# Substitutions in a minibinder against a putative pre-16S rRNA nuclease

The target was a putative pre-16S rRNA nuclease from Aquificota.

Target sequence: MSRILGLDIGLKRIGVAVSDPFGVTATPLEFILNDEKVFEKINDLIKNYKISKIVIGLPLTLKGEEGEQARYTKEFVENLKNHIPQDIEIIFVDERFTSSLAEKTLLQTKKKNKKEKIDSLSAVFILQTYLDRLSFSNEATNYSY

Starting binder: DEELLRMLFEEIEFQRDNLIKFVADDPDDPELIFIAYYILYNNVRRFIKYYRRERRLRRRRRQ

Folding the sequences together gives this model.
Amino acid sequence: MSRILGLDIGLKRIGVAVSDPFGVTATPLEFILNDEKVFEKINDLIKNYKISKIVIGLPLTLKGEEGEQARYTKEFVENLKNHIPQDIEIIFVDERFTSSLAEKTLLQTKKKNKKEKIDSLSAVFILQTYLDRLSFSNEATNYSY
Amino acid sequence: DEELLRMLFEEIEFQRDNLIKFVADDPDDPELIFIAYYILYNNVRRFIKYYRRERRLRRRRRQ
């Protein structure tokens, strides 16, 4: 059984979330530092949680354009691909269309004091958006029948 | 059905334990604890929905 990893990539810290083995729910994990050991730590997560897919938030501008943060995210992912197993699928989620307003409001309330926790909560919302989209899409297998 | 339900309860316990670790660094923050319960509560609801869907699909596979 495999799980899906969710990442919220920042300059200093990366928020982390993981799915259940059925691909239904997301739960937060401890953040990781975006330093020289970052790819080693992502490989540890892949091994420890039997990750088959990584979902990463893409911070587009409000107009849907790739700004500095989105370009950094894509550059990070290109480097990540060189350090992880080749069979791991990487998926971007457009952060403009993430989770419900209520979830975003709760996360925003905590921004001032808990940056590390907020990063992983953001990763939960990114991953859950992907998982919810699969449940409603034609790519969802069993309940589409 | 009993095996699927057992696996879902085991996953709920895993997520509960992970959420406890997640909030334990800041035990005096009631907002973080509330957010953890909110996540777990919604995930339990998602699992109930998933369980019901899988049972319906099981009946259809026999046809």

All structures and effects on binding described here were computed predictions, not measurements.

## L8F/E11N/N18H/R53F

Compared with the starting design, the initial reference, L8F/E11N/N18H/R53F was expected to hurt binding badly. Binder Glu11 had formed a salt bridge with target Arg3, which neutral Asn11 could not replace, and position 8 lost its hold on target Phe22. A new hydrogen bond from His18 to target Tyr49 apparently did not compensate.

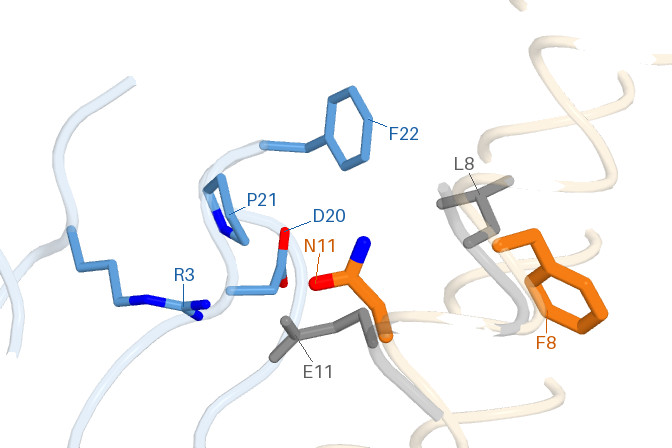
E11N and L8F near target Arg3, Asp20, Pro21 and Phe22, with old side chains gray, new ones orange and target residues blue. Only one of the repeated predictions is pictured each time, with dashes for its possible hydrogen bonds; the text goes by what most predictions agree on, which may be fewer bonds.

## Q15K/L19H/R53A/R60F

A large loss was also predicted for Q15K/L19H/R53A/R60F. Lys15 still hydrogen-bonded to target Thr25, His19 kept target Pro28, and positions 53 and 60 stayed off the interface. These contacts explained little, although elsewhere the binder's Asp26 lost its salt bridge to target Lys114.

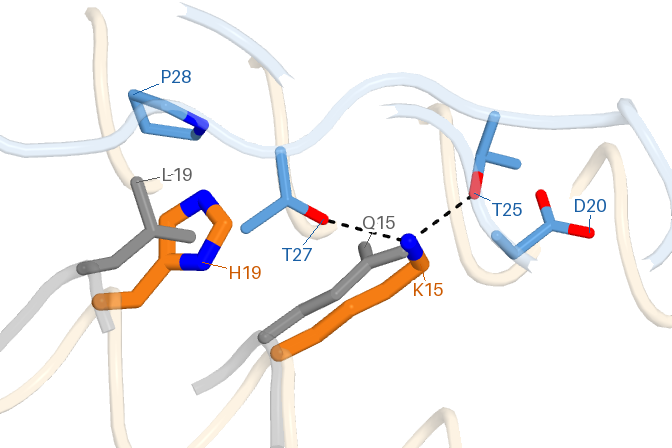
Q15K and L19H beside target Thr25, Thr27 and Pro28.

## E2R/Y38T/Y50W/L57R

The candidate E2R/Y38T/Y50W/L57R was expected to make little difference and was not kept. Thr38 gave up the tyrosine's packing against target Glu103 and Leu106, suggesting that it was dispensable. Trp50 covered target Phe22 and Val24, as Tyr50 had.

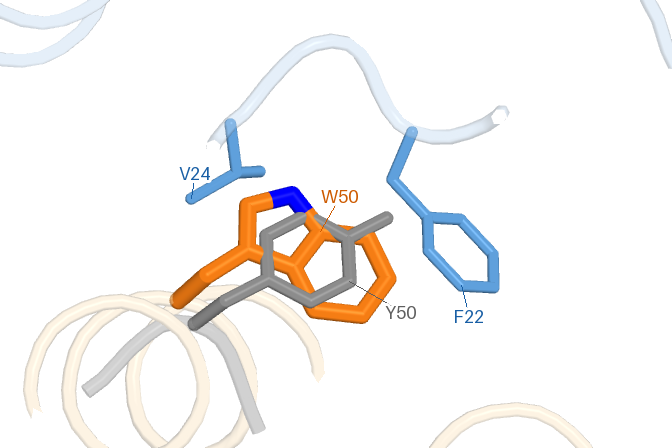
Y50W with target Phe22 and Val24.

## D29E/L32P/R53K/L57M

Predicted binding was essentially unchanged by D29E/L32P/R53K/L57M, so the reference stood. Binder position 29 traded target Lys110 and Lys114 for Lys115, while position 32 moved from target Lys117 to Ile118. The region around the binder's loop seemed able to change partners cheaply.

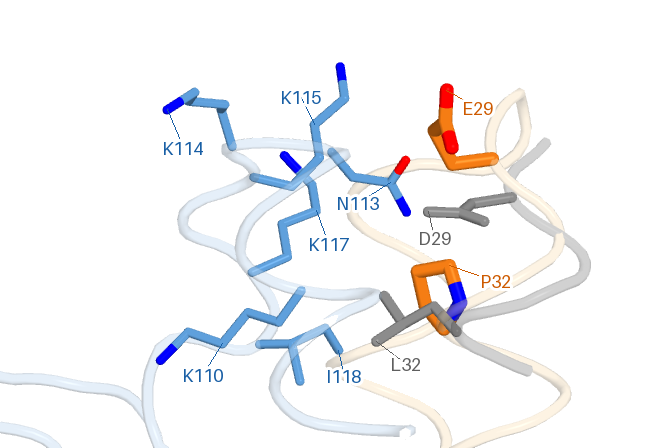
D29E and L32P among target Lys110, Lys114, Lys115, Lys117 and Ile118.

## L8Y/I39M

L8Y/I39M was expected to hurt. Tyr8 stayed on target Phe22, and the longer Met39 kept target Pro28 while reaching Leu121 and Val124. Other contacts disappeared, including that between binder Phe22 and target Ser120, so the larger side chains may have disturbed the fit.

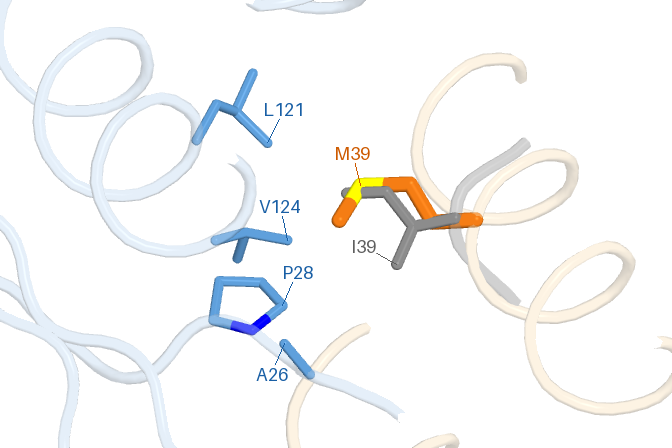
I39M with target Pro28, Leu121 and Val124.

## E2R/L8I/I35T/L57R

E2R/L8I/I35T/L57R was expected neither to help nor to hurt, and was set aside. Ile8 preserved the hydrophobic contact with target Phe22. The smaller Thr35 let go of target Leu106 and Lys110 but retained Leu121, which appeared to suffice.

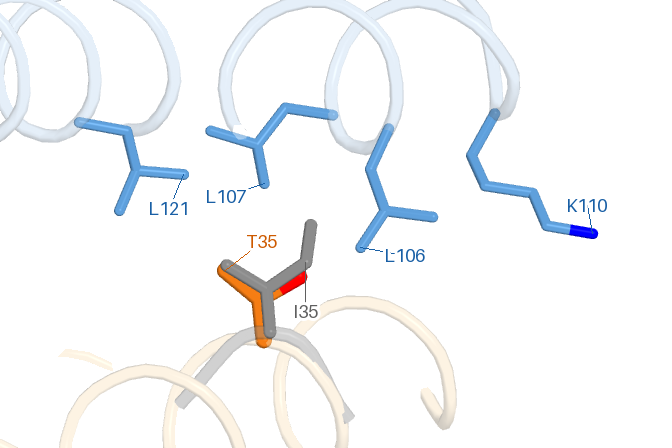
I35T near target Leu106, Lys110 and Leu121.

## Y38K/R46L

With Y38K/R46L, predicted binding stayed level and the reference remained. Lys38 only grazed target Thr105. Leu46 still lay against target Thr25 but lost the arginine's contact with target Gln128 and its salt bridge to Asp132, so that ion pair looked nonessential.

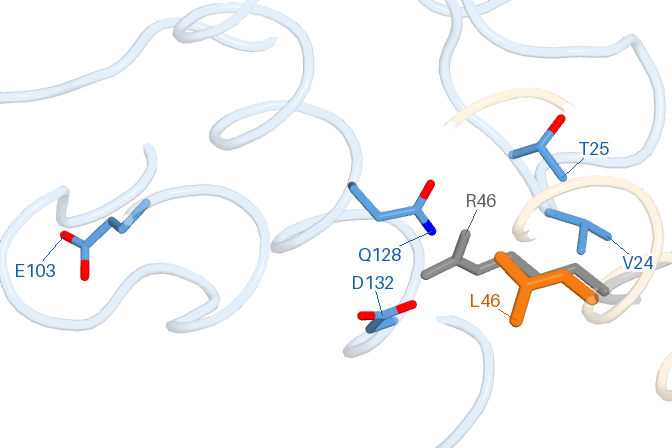
R46L near target Thr25, Gln128 and Asp132.

## R46K/Y50D

The pair R46K/Y50D was expected to hurt. Lys46 reproduced the arginine's contacts, whereas Asp50 kept target Val24 but lost target Phe22, as did binder Leu8. Replacing an aromatic ring with a carboxylate beside this hydrophobic patch was the likelier cause.

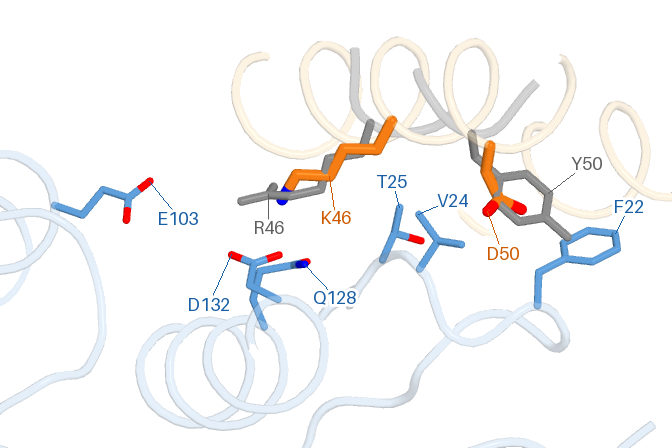
R46K and Y50D with target Phe22, Val24, Thr25, Gln128 and Asp132.

## L4M/E11R/F14Y/N43Q

L4M/E11R/F14Y/N43Q was expected to hurt severely. The binder shifted: position 11 lost its salt bridge to target Arg3, position 14 left target Arg3 and Tyr49, and positions 4, 7 and 8 came off target Phe22. Repulsion between the new Arg11 and target Arg3 was a plausible trigger, though not tested alone.

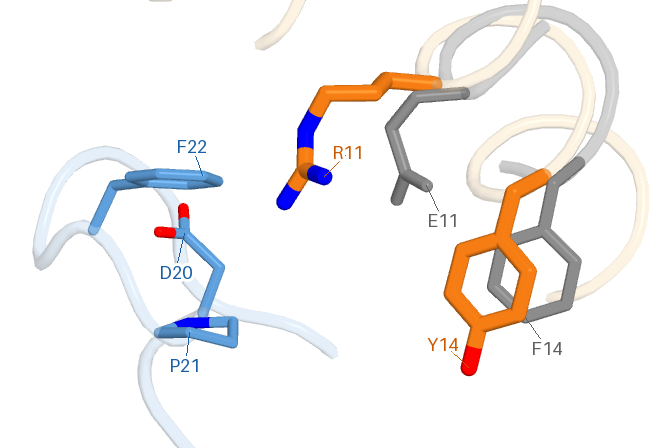
E11R and F14Y near target Asp20, Pro21 and Phe22, with the old binder superimposed on the new pose.

## L19V/D26G

L19V/D26G was expected to help, and this candidate became the reference. Both substitutions removed contacts: Val19 no longer reached target Pro28, and Gly26 gave up the salt bridge to target Lys114. Nearby, however, binder Asp29 paired with target Lys115, Glu31 hydrogen-bonded to target Thr109, and Leu32 moved onto target Ile118. Glycine may have let the loop settle differently, but its effect could not be separated from the valine's.

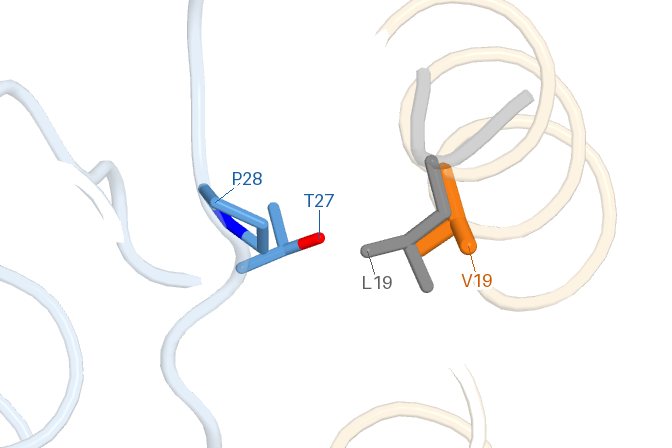
L19V beside target Thr27 and Pro28.

## Y37V/Y50W

Added to the new reference, Y37V/Y50W was expected to hurt. Position 37 made no lasting target contact in either form, and Trp50 kept target Phe22 and Val24, leaving no direct explanation. The recently gained links to target Lys115 and Thr109 did disappear.

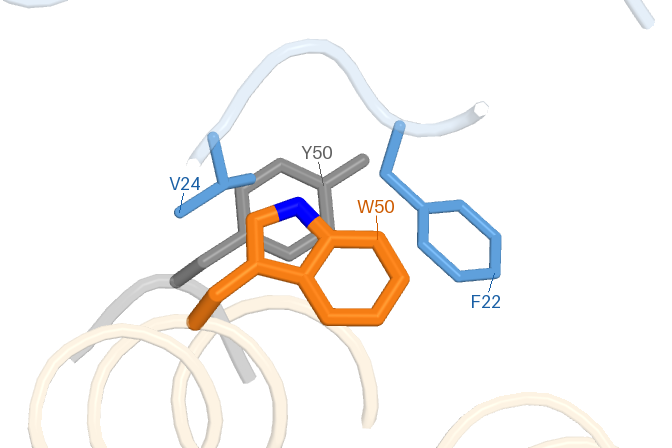
Y50W against target Phe22 and Val24.

## M7W/L32W

Weaker binding was predicted for M7W/L32W. Trp7 touched target Met1 and Phe22, just as the methionine had. Trp32 kept target Ile118 and Leu121 but exchanged Thr109 and Lys115 for Lys117, and binder Glu31 lost its hydrogen bond. The bulky indole may have fitted poorly there.

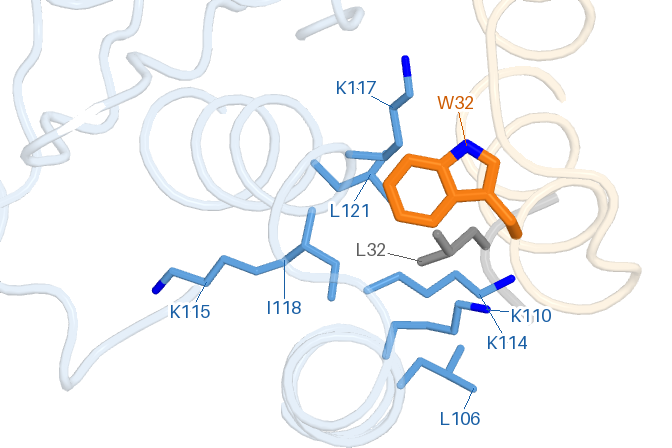
L32W among target Lys115, Lys117, Ile118 and Leu121.

## N18L/G26V/I35T/Y50W

N18L/G26V/I35T/Y50W was expected to help and was carried forward as the reference. Where Asn18 had only brushed the surface, Leu18 rested on target Thr27 and Leu29, and Val26 added packing against target Lys114 and Lys117. Thr35 shed target Leu106 and Phe125, while Trp50 kept the tyrosine's partners. Since I35T and Y50W had appeared in earlier candidates without benefit, the new nonpolar contacts at 18 and 26 were the likelier source of the gain.

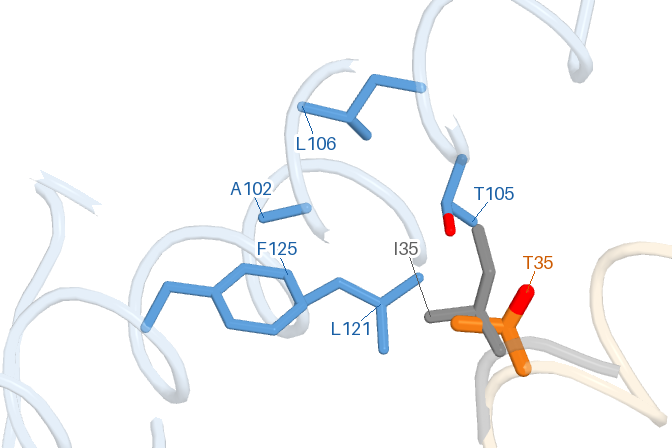
I35T with target Thr105, Leu106, Leu121 and Phe125.

## D29N/R46M/F47R/W50F

D29N/R46M/F47R/W50F was expected to hurt greatly. Arg47 gained a salt bridge to target Asp20, Met46 lost the one to target Asp132, and Asn29 moved to target Lys112 and Asn113. Losing the Asp132 pair had been tolerated before, so suspicion fell more on replacing binder Phe47 with a charge beside the target's hydrophobic Phe22 and Val24.

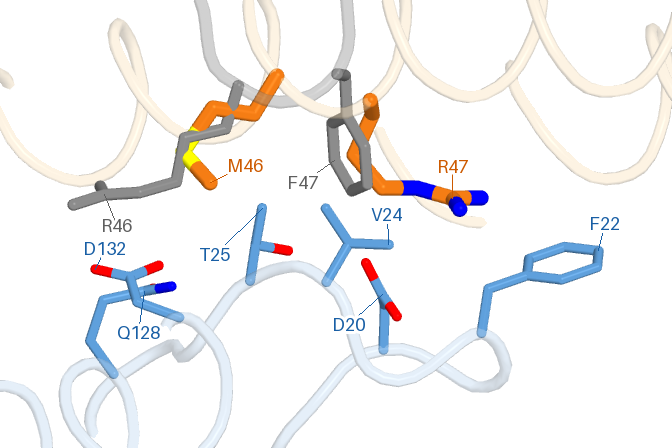
F47R and R46M with target Asp20, Phe22, Val24, Thr25 and Asp132.

## L8V/F22N

Predicted binding fell sharply with L8V/F22N. The binder's Phe22 had nestled among target Pro28, Leu29, Lys117, Ser120 and Leu121, whereas Asn22 offered only a hydrogen bond to the Pro28 backbone. The shorter Val8 scarcely reached the target's own Phe22. Lost hydrophobic packing at either site could have been responsible.

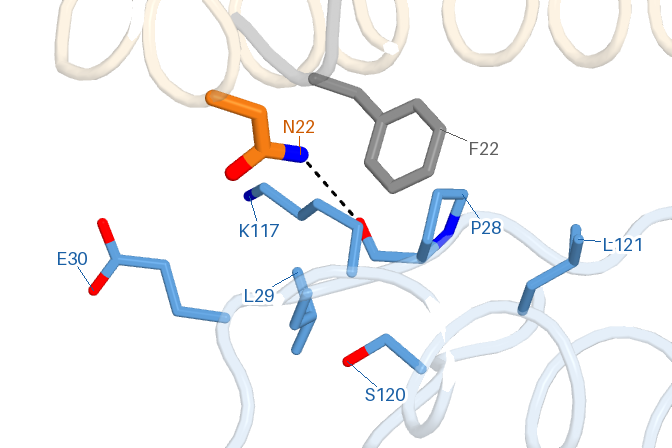
F22N among target Pro28, Leu29, Lys117, Ser120 and Leu121.

## Q15V/F22P/V26L/R46K

Q15V/F22P/V26L/R46K was expected to hurt badly. The binder could not be placed reliably, so its new contacts were unknown. Valine could not supply Gln15's side-chain hydrogen bonds to target Thr25 and Thr27, and Pro22 removed the aromatic ring while probably straining the binder's first helix.

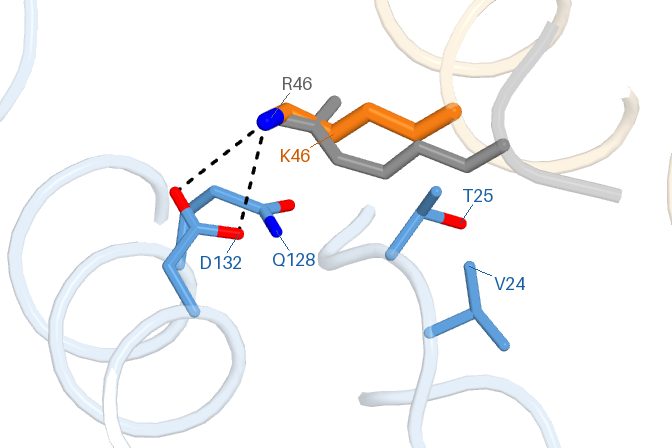
R46K with target Thr25, Gln128 and Asp132.

## Q15D/E31D

A heavy penalty was predicted for Q15D/E31D, again without a trustworthy model of the complex. Binder Glu31 had been only marginally engaged, which pointed toward position 15. A shorter, charged aspartate probably could not reproduce the glutamine's hydrogen bonds and may have been repelled by target Asp20.

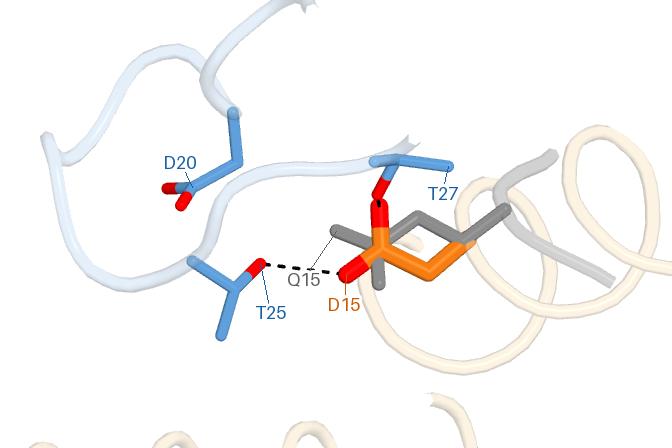
Q15D with target Asp20, Thr25 and Thr27.

## F22W/N43Q

F22W/N43Q was expected to hurt severely, conservative as both substitutions were. Trp22 kept most of the phenylalanine's partners but lost target Ser120, and Gln43 lost the hydrogen bond to the backbone of target Ala26. Binder Leu4 and Leu8 also left target Phe22, and Gln15 lost its bond to target Thr25, suggesting that extra bulk had unsettled the wider interface.

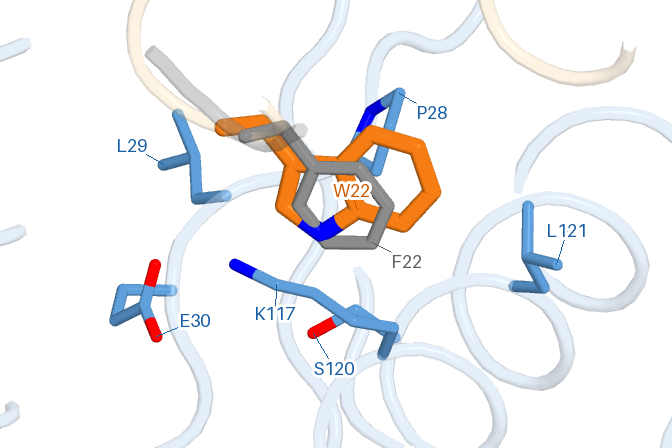
F22W among target Pro28, Leu29, Lys117, Ser120 and Leu121.

## L18I/V19P/F22Y/D25N

The candidate L18I/V19P/F22Y/D25N was expected to hurt greatly. Ile18 kept the leucine's contacts, but Tyr22 abandoned the phenylalanine's site for target Glu30, and Asn25 lost the salt bridge to target Lys117. The added hydroxyl, a proline within the helix, or both may have displaced the ring.

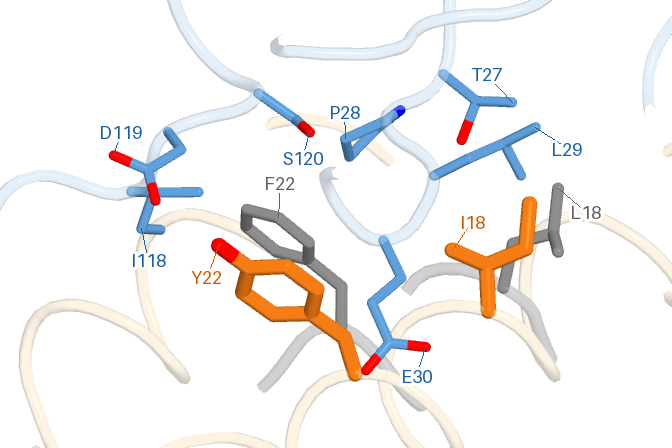
F22Y and L18I near target Thr27, Pro28, Leu29 and Glu30.

## The final design and what the target favored

The best design carried L19V from one accepted candidate and N18L/G26V/I35T/Y50W from the other, making the net change N18L/L19V/D26V/I35T/Y50W. It was predicted to bind better than the start, with a confidently modelled interface.

Final binder: DEELLRMLFEEIEFQRDLVIKFVADVPDDPELIFTAYYILYNNVRRFIKWYRRERRLRRRRRQ

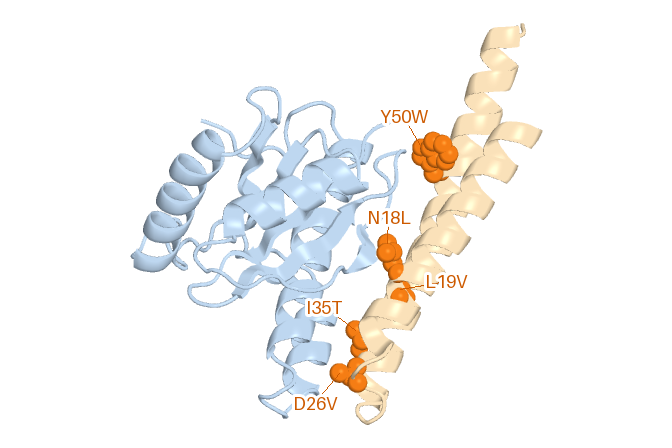
The final complex, with the target pale blue, the binder pale orange and side chains that differ from the start as orange spheres.

Because substitutions always came in groups, the preferences of single positions remained inferences. The predictions favored phenylalanine at binder position 22, seated between target Pro28, Leu29, Lys117 and Leu121. They also favored the binder's neutral amides Gln15 and Asn43, hydrogen-bonded along target Thr25 to Thr27, and an acidic Glu11 opposite target Arg3. The patch around target Phe22 and Val24 was best covered by nonpolar or aromatic side chains at binder positions 4, 7, 8, 47 and 50.

Gains came with a smaller residue at binder position 19 and aliphatic packing at 18 and 26, while positions 35, 38 and 46 tolerated change. The predictions disfavored candidates that put charges at binder positions 15, 47 or 50, removed the acid at 11, replaced the phenylalanine at 22, or introduced proline into the first helix. Extra bulk or an additional salt bridge did not by itself improve predicted binding.